User: The target is a bacterial acyl-ACP thioesterase.

Target sequence: MFYQEDYRPRLADYDRRGRLSYEAILQILETAGSHHSDTVNDSVIAGSQSGIAWILADWHVRIQKRPESGDELHIATWVRGKARAGAILRGFLVTDKSGNEMLRAEARTALYDTERGRPTRISEALFAAYGPEDEAVFEEGAVRLRPQEHYRRAMPLILRRSDIDYNNHVHNTRYMGFALEALPPEAYERDELKELCIAYLKPVKAGDAVTLKYSPVENTHAVAVFAGATPCALMEFA

Starting nanobody, numbered sequentially along the chain: QVQLQESGGGLVQAGGSLRLSCAASGNTSSINIMGWYRQAPGKEREFVAAISRSGSIRYADSVKGRFTISRDNAKNTVYLQMNSLKPEDTAVYYCASLLNRYWGQGTQVTVSS

Here is the predicted structure of the unmutated complex.
Amino acid sequence: MFYQEDYRPRLADYDRRGRLSYEAILQILETAGSHHSDTVNDSVIAGSQSGIAWILADWHVRIQKRPESGDELHIATWVRGKARAGAILRGFLVTDKSGNEMLRAEARTALYDTERGRPTRISEALFAAYGPEDEAVFEEGAVRLRPQEHYRRAMPLILRRSDIDYNNHVHNTRYMGFALEALPPEAYERDELKELCIAYLKPVKAGDAVTLKYSPVENTHAVAVFAGATPCALMEFA
Amino acid sequence: QVQLQESGGGLVQAGGSLRLSCAASGNTSSINIMGWYRQAPGKEREFVAAISRSGSIRYADSVKGRFTISRDNAKNTVYLQMNSLKPEDTAVYYCASLLNRYWGQGTQVTVSS
């Protein structure tokens, strides 16, 4: 079943140029997915009370036209299918009111038993309640990110108290904002990223010593978030 | 590449019915979601209805209960049965495959009082 909603961006969703920030894009998509889950009695809050949680594994976002001040968004989301290890694929399409595409995305999430700390399978009844749609977002298949052998730049990142969610982890949407700090100034000021790929490998926790590492790779910007020597998130932008 | 061709538009009196067709041709194996949009004079184009290859359906609130979208996958054709037509349904109706970014040329529907 497609879930659809309209969204009028808030003032805080825009960057200094009046464009929807990359971080706000991810927040808006995640929220639409959460609203869909509410309609099938798979509320994030109710799930956490029962010891079950959805864990975001990765994003792929392609931007055709960056939303700007005054735009209203039409957001469609659907569960596309099952992946390995109980993971679920979710598609997104964002259009203006006339049906012109602004961006599309795919997310991969996994269901976890939080008491046992291991993956669990979605029940067939819950999966059926989502009314899965065999509608692929990207023809090229899953994007797989790997750490670079060498990064050209590294910078420390001081976590803010507000970066930490109720699970004592950095909230997933914050990694995008961190990555923007790692970009060369020219790339940041150009503000022309059209392809965003993010893989969440291991949670960053309050108190971790966080380093952002950057390297250009051909026509992309590769950014990694490290806690000590451990890569926690990988991101590639073009 | 895919081409979408609408047909079935015309002039009808309020309370009447029309059936629109959208035939897809070309590399149609890549098409899953197809939909209808409409644009009234002086207004922005707006969503009407959509149907997936598996038969999952969505309607705009303004047409729910009056319009029925259906699909013949063997013919690569999507239909819009429009009943209980009102003057405010007057518009050019476009067929679209949004994930593939294909649009038809449009067909005029005019509902007279």

Expert: Every structure and every effect on binding here is a computational judgment from a modelled interface, not a measurement.

User: What does S56Y do in CDR2?

Expert: It underperforms the starting design in silico. The binder's Ser56 hydrogen-bonds to the target's Glu133, whereas the tyrosine variant cannot be placed reliably on the target. The ring may be too bulky for a spot that suits a small hydroxyl side chain.

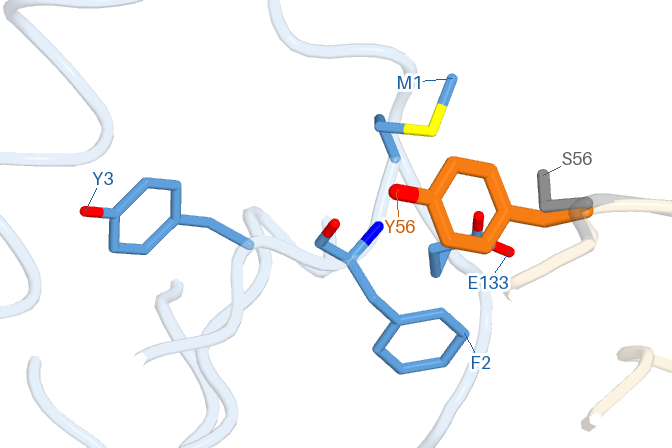
S56Y overlaid on the earlier design's pose near the target's Met1, Phe2, Tyr3 and Glu133, with the old side chain gray, the new one orange and target residues blue. The close-ups each come from a single predicted structure, whose polar contacts are dashed; a bond that most other predictions lack is treated as absent in the text.

User: And L98F, in CDR3?

Expert: Predicted binding is weaker than for the starting design. Leu98 rests against the target's Leu93, a hydrophobic pairing on a strand. Phenylalanine is also hydrophobic, but it leaves the binding arrangement uncertain, so shape probably matters too.

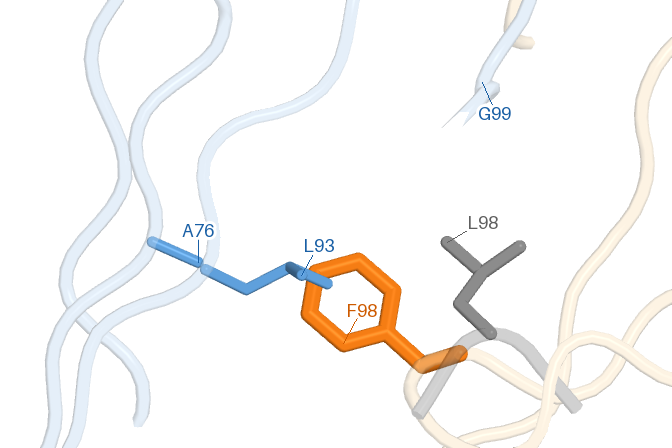
L98F beside the target's Ala76, Leu93 and Gly99.

User: What about L98R at the same position?

Expert: This variant is a poorer predicted binder than the start. Again no dependable arrangement emerges. A long, charged side chain is presumably an awkward substitute for leucine against the target's nonpolar Leu93.

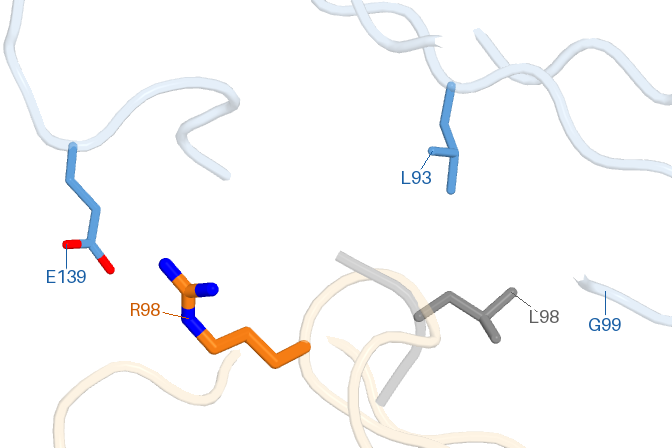
L98R overlaid on the earlier design's pose, with the target's Leu93, Gly99 and Glu139.

User: How does N100S in CDR3 fare?

Expert: Computed binding goes up, making this variant the current lead. Neither asparagine nor serine at binder position 100 touches the target consistently, and the binder's Asn32 actually loses its hydrogen bond to the backbone of target Asp134. The contacts do not explain the gain.

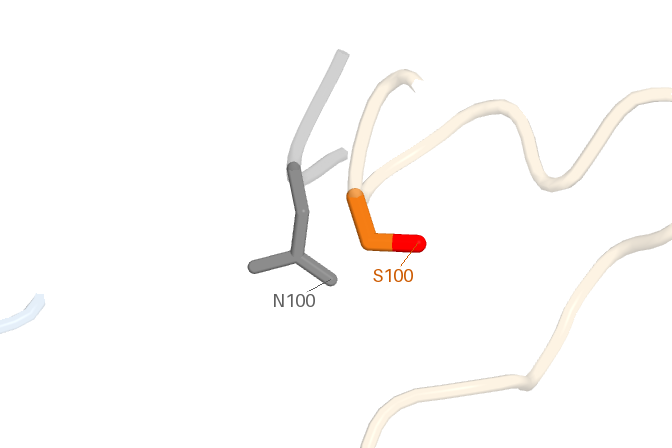
N100S, with no target residue near enough to draw.

User: What happens with N32D in CDR1?

Expert: It outperforms the current lead in silico and is carried forward alongside Ser100. Asn32 lies against the target's Glu135, while Asp32 only grazes it. With less contact and a new negative charge near a glutamate, the interface offers no evident reason for the result.

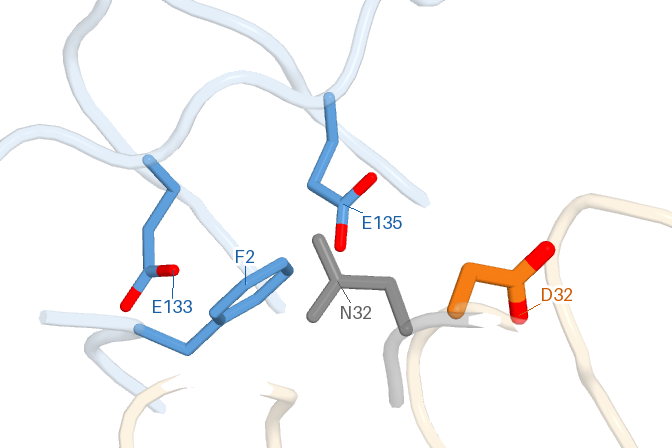
N32D near the target's Phe2, Glu133 and Glu135.

User: Suppose S56D and L99K are made together?

Expert: Predicted binding is much weaker, and both are dropped. In the current lead, Ser56 sits against the target's Phe2 and hydrogen-bonds to its backbone. Leu99, in CDR3, contacts the target's Trp78 and Leu93, and its backbone hydrogen-bonds to Arg104. The variant has no trustworthy placement. Lysine would bring positive charge to a hydrophobic patch beside an arginine, and aspartate might be repelled by the target's Glu133, but their effects cannot be separated.

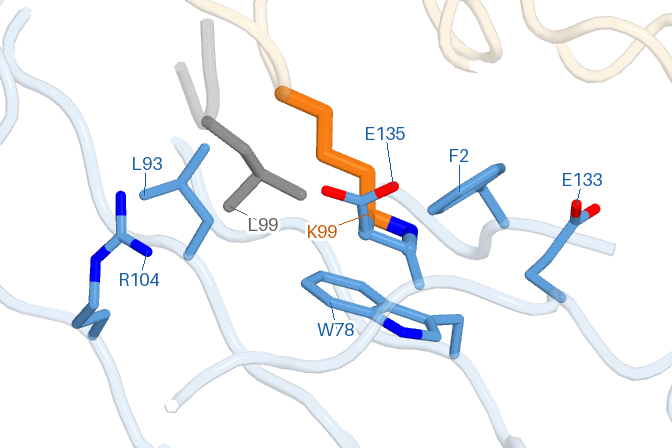
L99K with the target's Phe2, Trp78, Leu93, Arg104, Glu133 and Glu135.

User: What does I33V do in CDR1?

Expert: By the score, it is far inferior to the current lead. Ile33 leans on the target's Phe2, and with valine the complex is no longer modelled with confidence. Valine is just one carbon smaller, which suggests that this site depends on how well the side chain fills it.

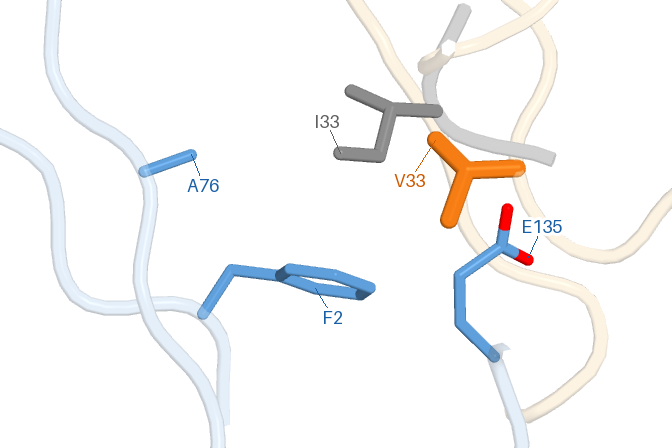
I33V next to the target's Phe2, Ala76 and Glu135.

User: How about S52G in CDR2 together with L99V?

Expert: The pair gives a better predicted binder, and both substitutions join the current lead. Ser52 rests on the target's Phe2, whereas Gly52 only brushes Phe2 and Gln4, and the binder's Arg53 now meets Phe2. Val99 keeps the Trp78 contact and the backbone hydrogen bond to Arg104, but trades the target's Leu93 for Glu135.

Elsewhere, the binder's Asp32 settles against Glu135 despite their like charges, and its Arg101 loses a hydrogen bond to target Gln64. Smaller side chains may let the loops seat differently, though this variant alone cannot credit either substitution.

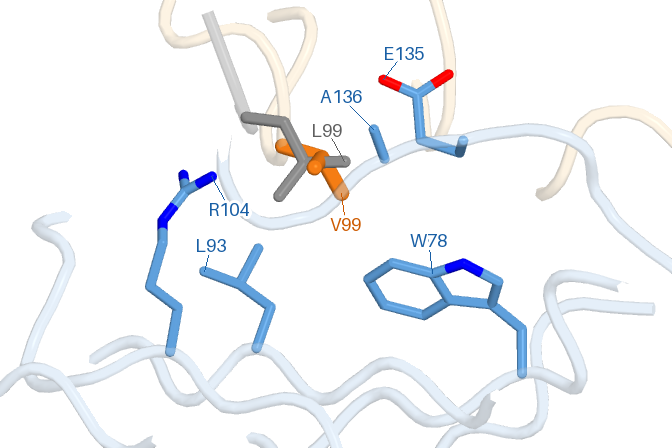
L99V among the target's Trp78, Leu93, Arg104, Glu135 and Ala136.

User: And I33V on this background, combined with S54N in CDR2?

Expert: Computed binding goes down sharply, so the current lead stands. Val33 still touches the target's Phe2. Ser54's hydrogen bond to target Glu133 gives way to an Asn54 contact with Met1, and the binder's Arg101 gains a hydrogen bond to the backbone of target Gly99. Losing the Glu133 bond may hurt, but valine already fared badly alone, so asparagine's share is unclear.

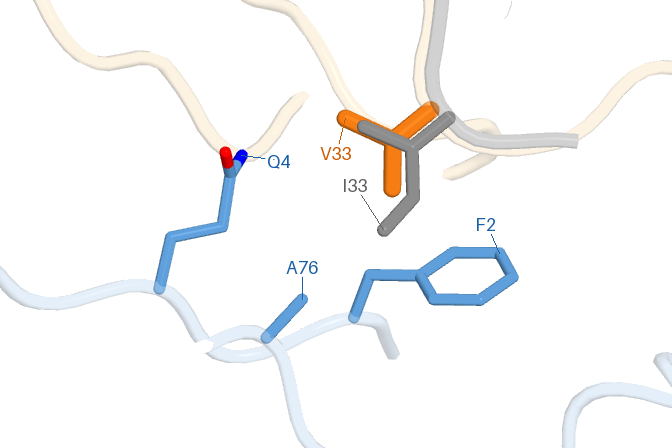
I33V with the target's Phe2, Gln4 and Ala76.

User: What if G52S restores the serine?

Expert: The variant underperforms the current lead in silico by a wide margin. Serine turns glycine's light touch on the target's Phe2 and Gln4 into firmer contact with Phe2, while the binder's Arg53 loses its own contact with that ring. This isolates position 52: with Val99 present, the predictions prefer glycine, perhaps because it leaves room for Phe2 or lets the loop bend.

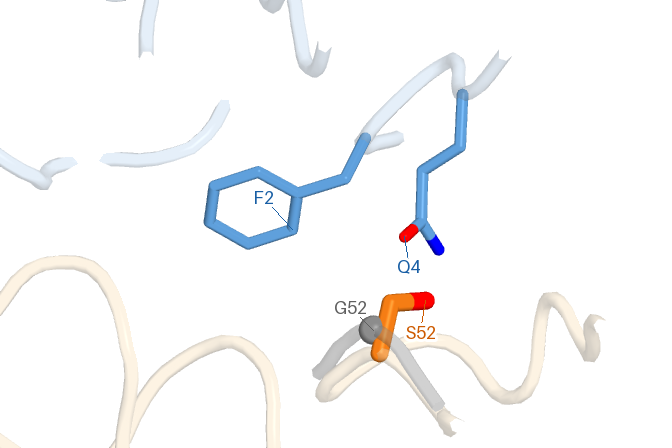
G52S facing the target's Phe2 and Gln4.

User: What does I33L do?

Expert: Predicted binding is stronger, and Leu33 is kept. Isoleucine contacts the target's Phe2, while leucine reaches both Phe2 and Gln4. It has the same volume but branches farther from the backbone, which plausibly fits the site better and agrees with the shorter valine's poor showing. Arg53 loses its Phe2 contact here too, so that contact seems dispensable.

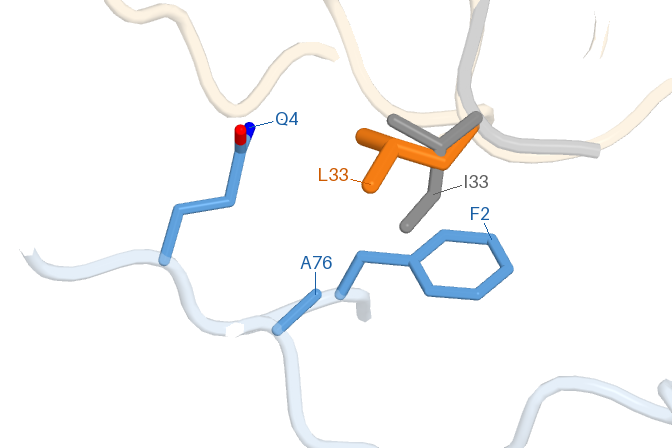
I33L beside the target's Phe2, Gln4 and Ala76.

User: How does S54R compare?

Expert: It is superior by the score and becomes the current lead. Ser54 offers a hydrogen bond to the target's Glu133. Arg54 forms a salt bridge with that glutamate, lies along it and Gly131, and hydrogen-bonds to the backbones of Gly131 and Pro132. The binder's Arg58 also gains a hydrogen bond to target Gln4. Arginine's reach and positive charge appear well matched to an acidic loop with accessible backbone carbonyls.

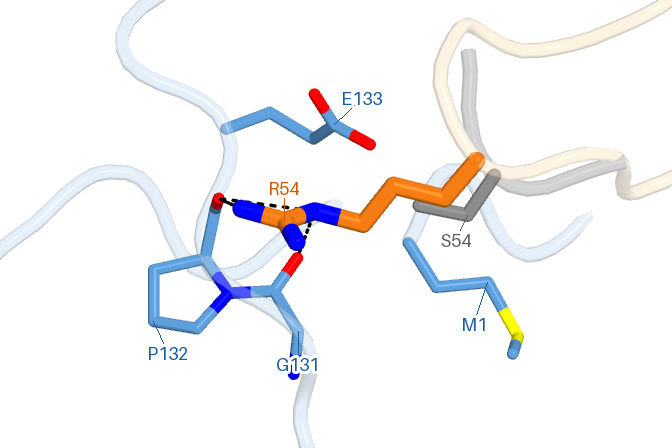
S54R with the target's Met1, Gly131, Pro132 and Glu133.

User: What about L98Y?

Expert: This is a much poorer predicted binder than the current lead. Leu98 by now only skims the target's Leu93, Gly99 and Arg104, while Tyr98 presses against His74 and Leu93. The binder's Arg101 gains a hydrogen bond to the backbone of target Gly99, but its Phe47 loses contact with His74 and its Arg58 loses the bond to Gln4. The ring may crowd out useful neighbors, and all the larger replacements tried here fare worse than leucine.

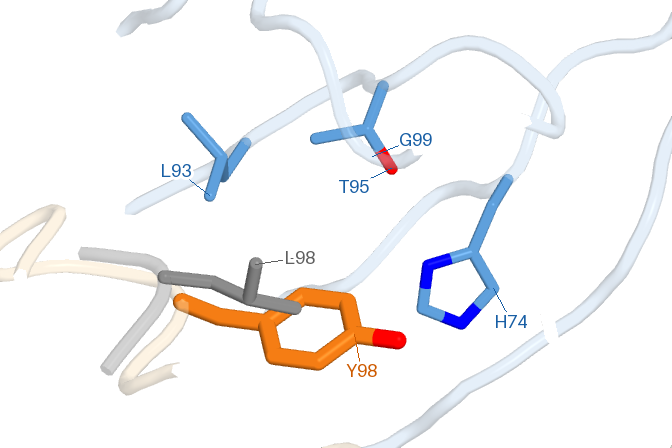
L98Y near the target's His74, Leu93, Thr95 and Gly99.

User: And I31V in CDR1?

Expert: Computed binding is essentially unchanged, and the current lead keeps Ile31. Either side chain makes only glancing contact with the target's Glu135, so the missing carbon probably matters little.

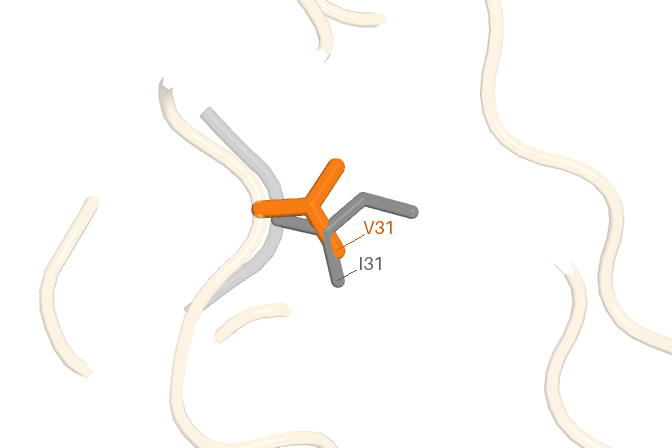
I31V, with no target residue within drawing range.

User: Which design is best overall?

Expert: The one carrying N32D, I33L, S52G, S54R, L99V and N100S. It far outperforms the start in silico, and its interface is modelled with confidence.

Its sequence: QVQLQESGGGLVQAGGSLRLSCAASGNTSSIDLMGWYRQAPGKEREFVAAIGRRGSIRYADSVKGRFTISRDNAKNTVYLQMNSLKPEDTAVYYCASLVSRYWGQGTQVTVSS

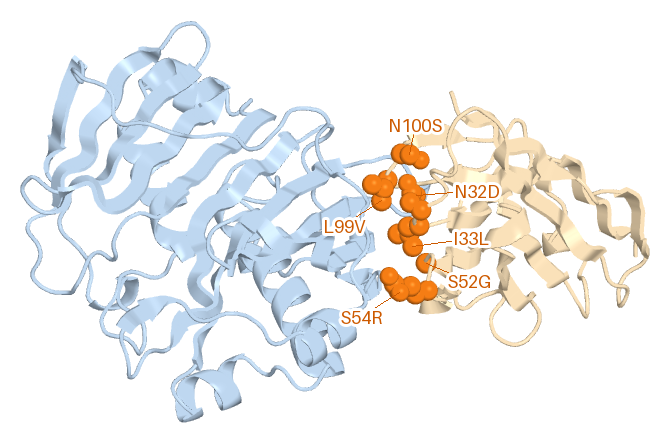
The whole final complex, with the target pale blue, the binder pale orange and side chains that differ from the start as orange spheres.

User: What does this target want from a binder?

Expert: The predictions favor positive charge facing its acidic residues. The binder's Arg54 pairs with Glu133, Arg53 with Glu133 and Glu135, Arg58 with Asp6, and Arg101 with Glu101, though only Arg54 is tested by substitution.

Around the target's Phe2 and Gln4, they favor leucine at binder position 33, glycine at 52 and a small serine at 56. Near its Trp78 and Leu93, modest aliphatic side chains do well, namely Leu98 and Val99. The unaltered framework residues Tyr37, Arg45, Phe47 and Trp103 together hold the target's Lys97 to Asn100 loop. Asp32 and Ser100 are favored without a clear structural reason, while position 31 tolerates valine.

The predictions argue against aromatic rings or arginine at 98, tyrosine at 56, shortening 33 to valine, restoring serine at 52, and combining Asp56 with Lys99.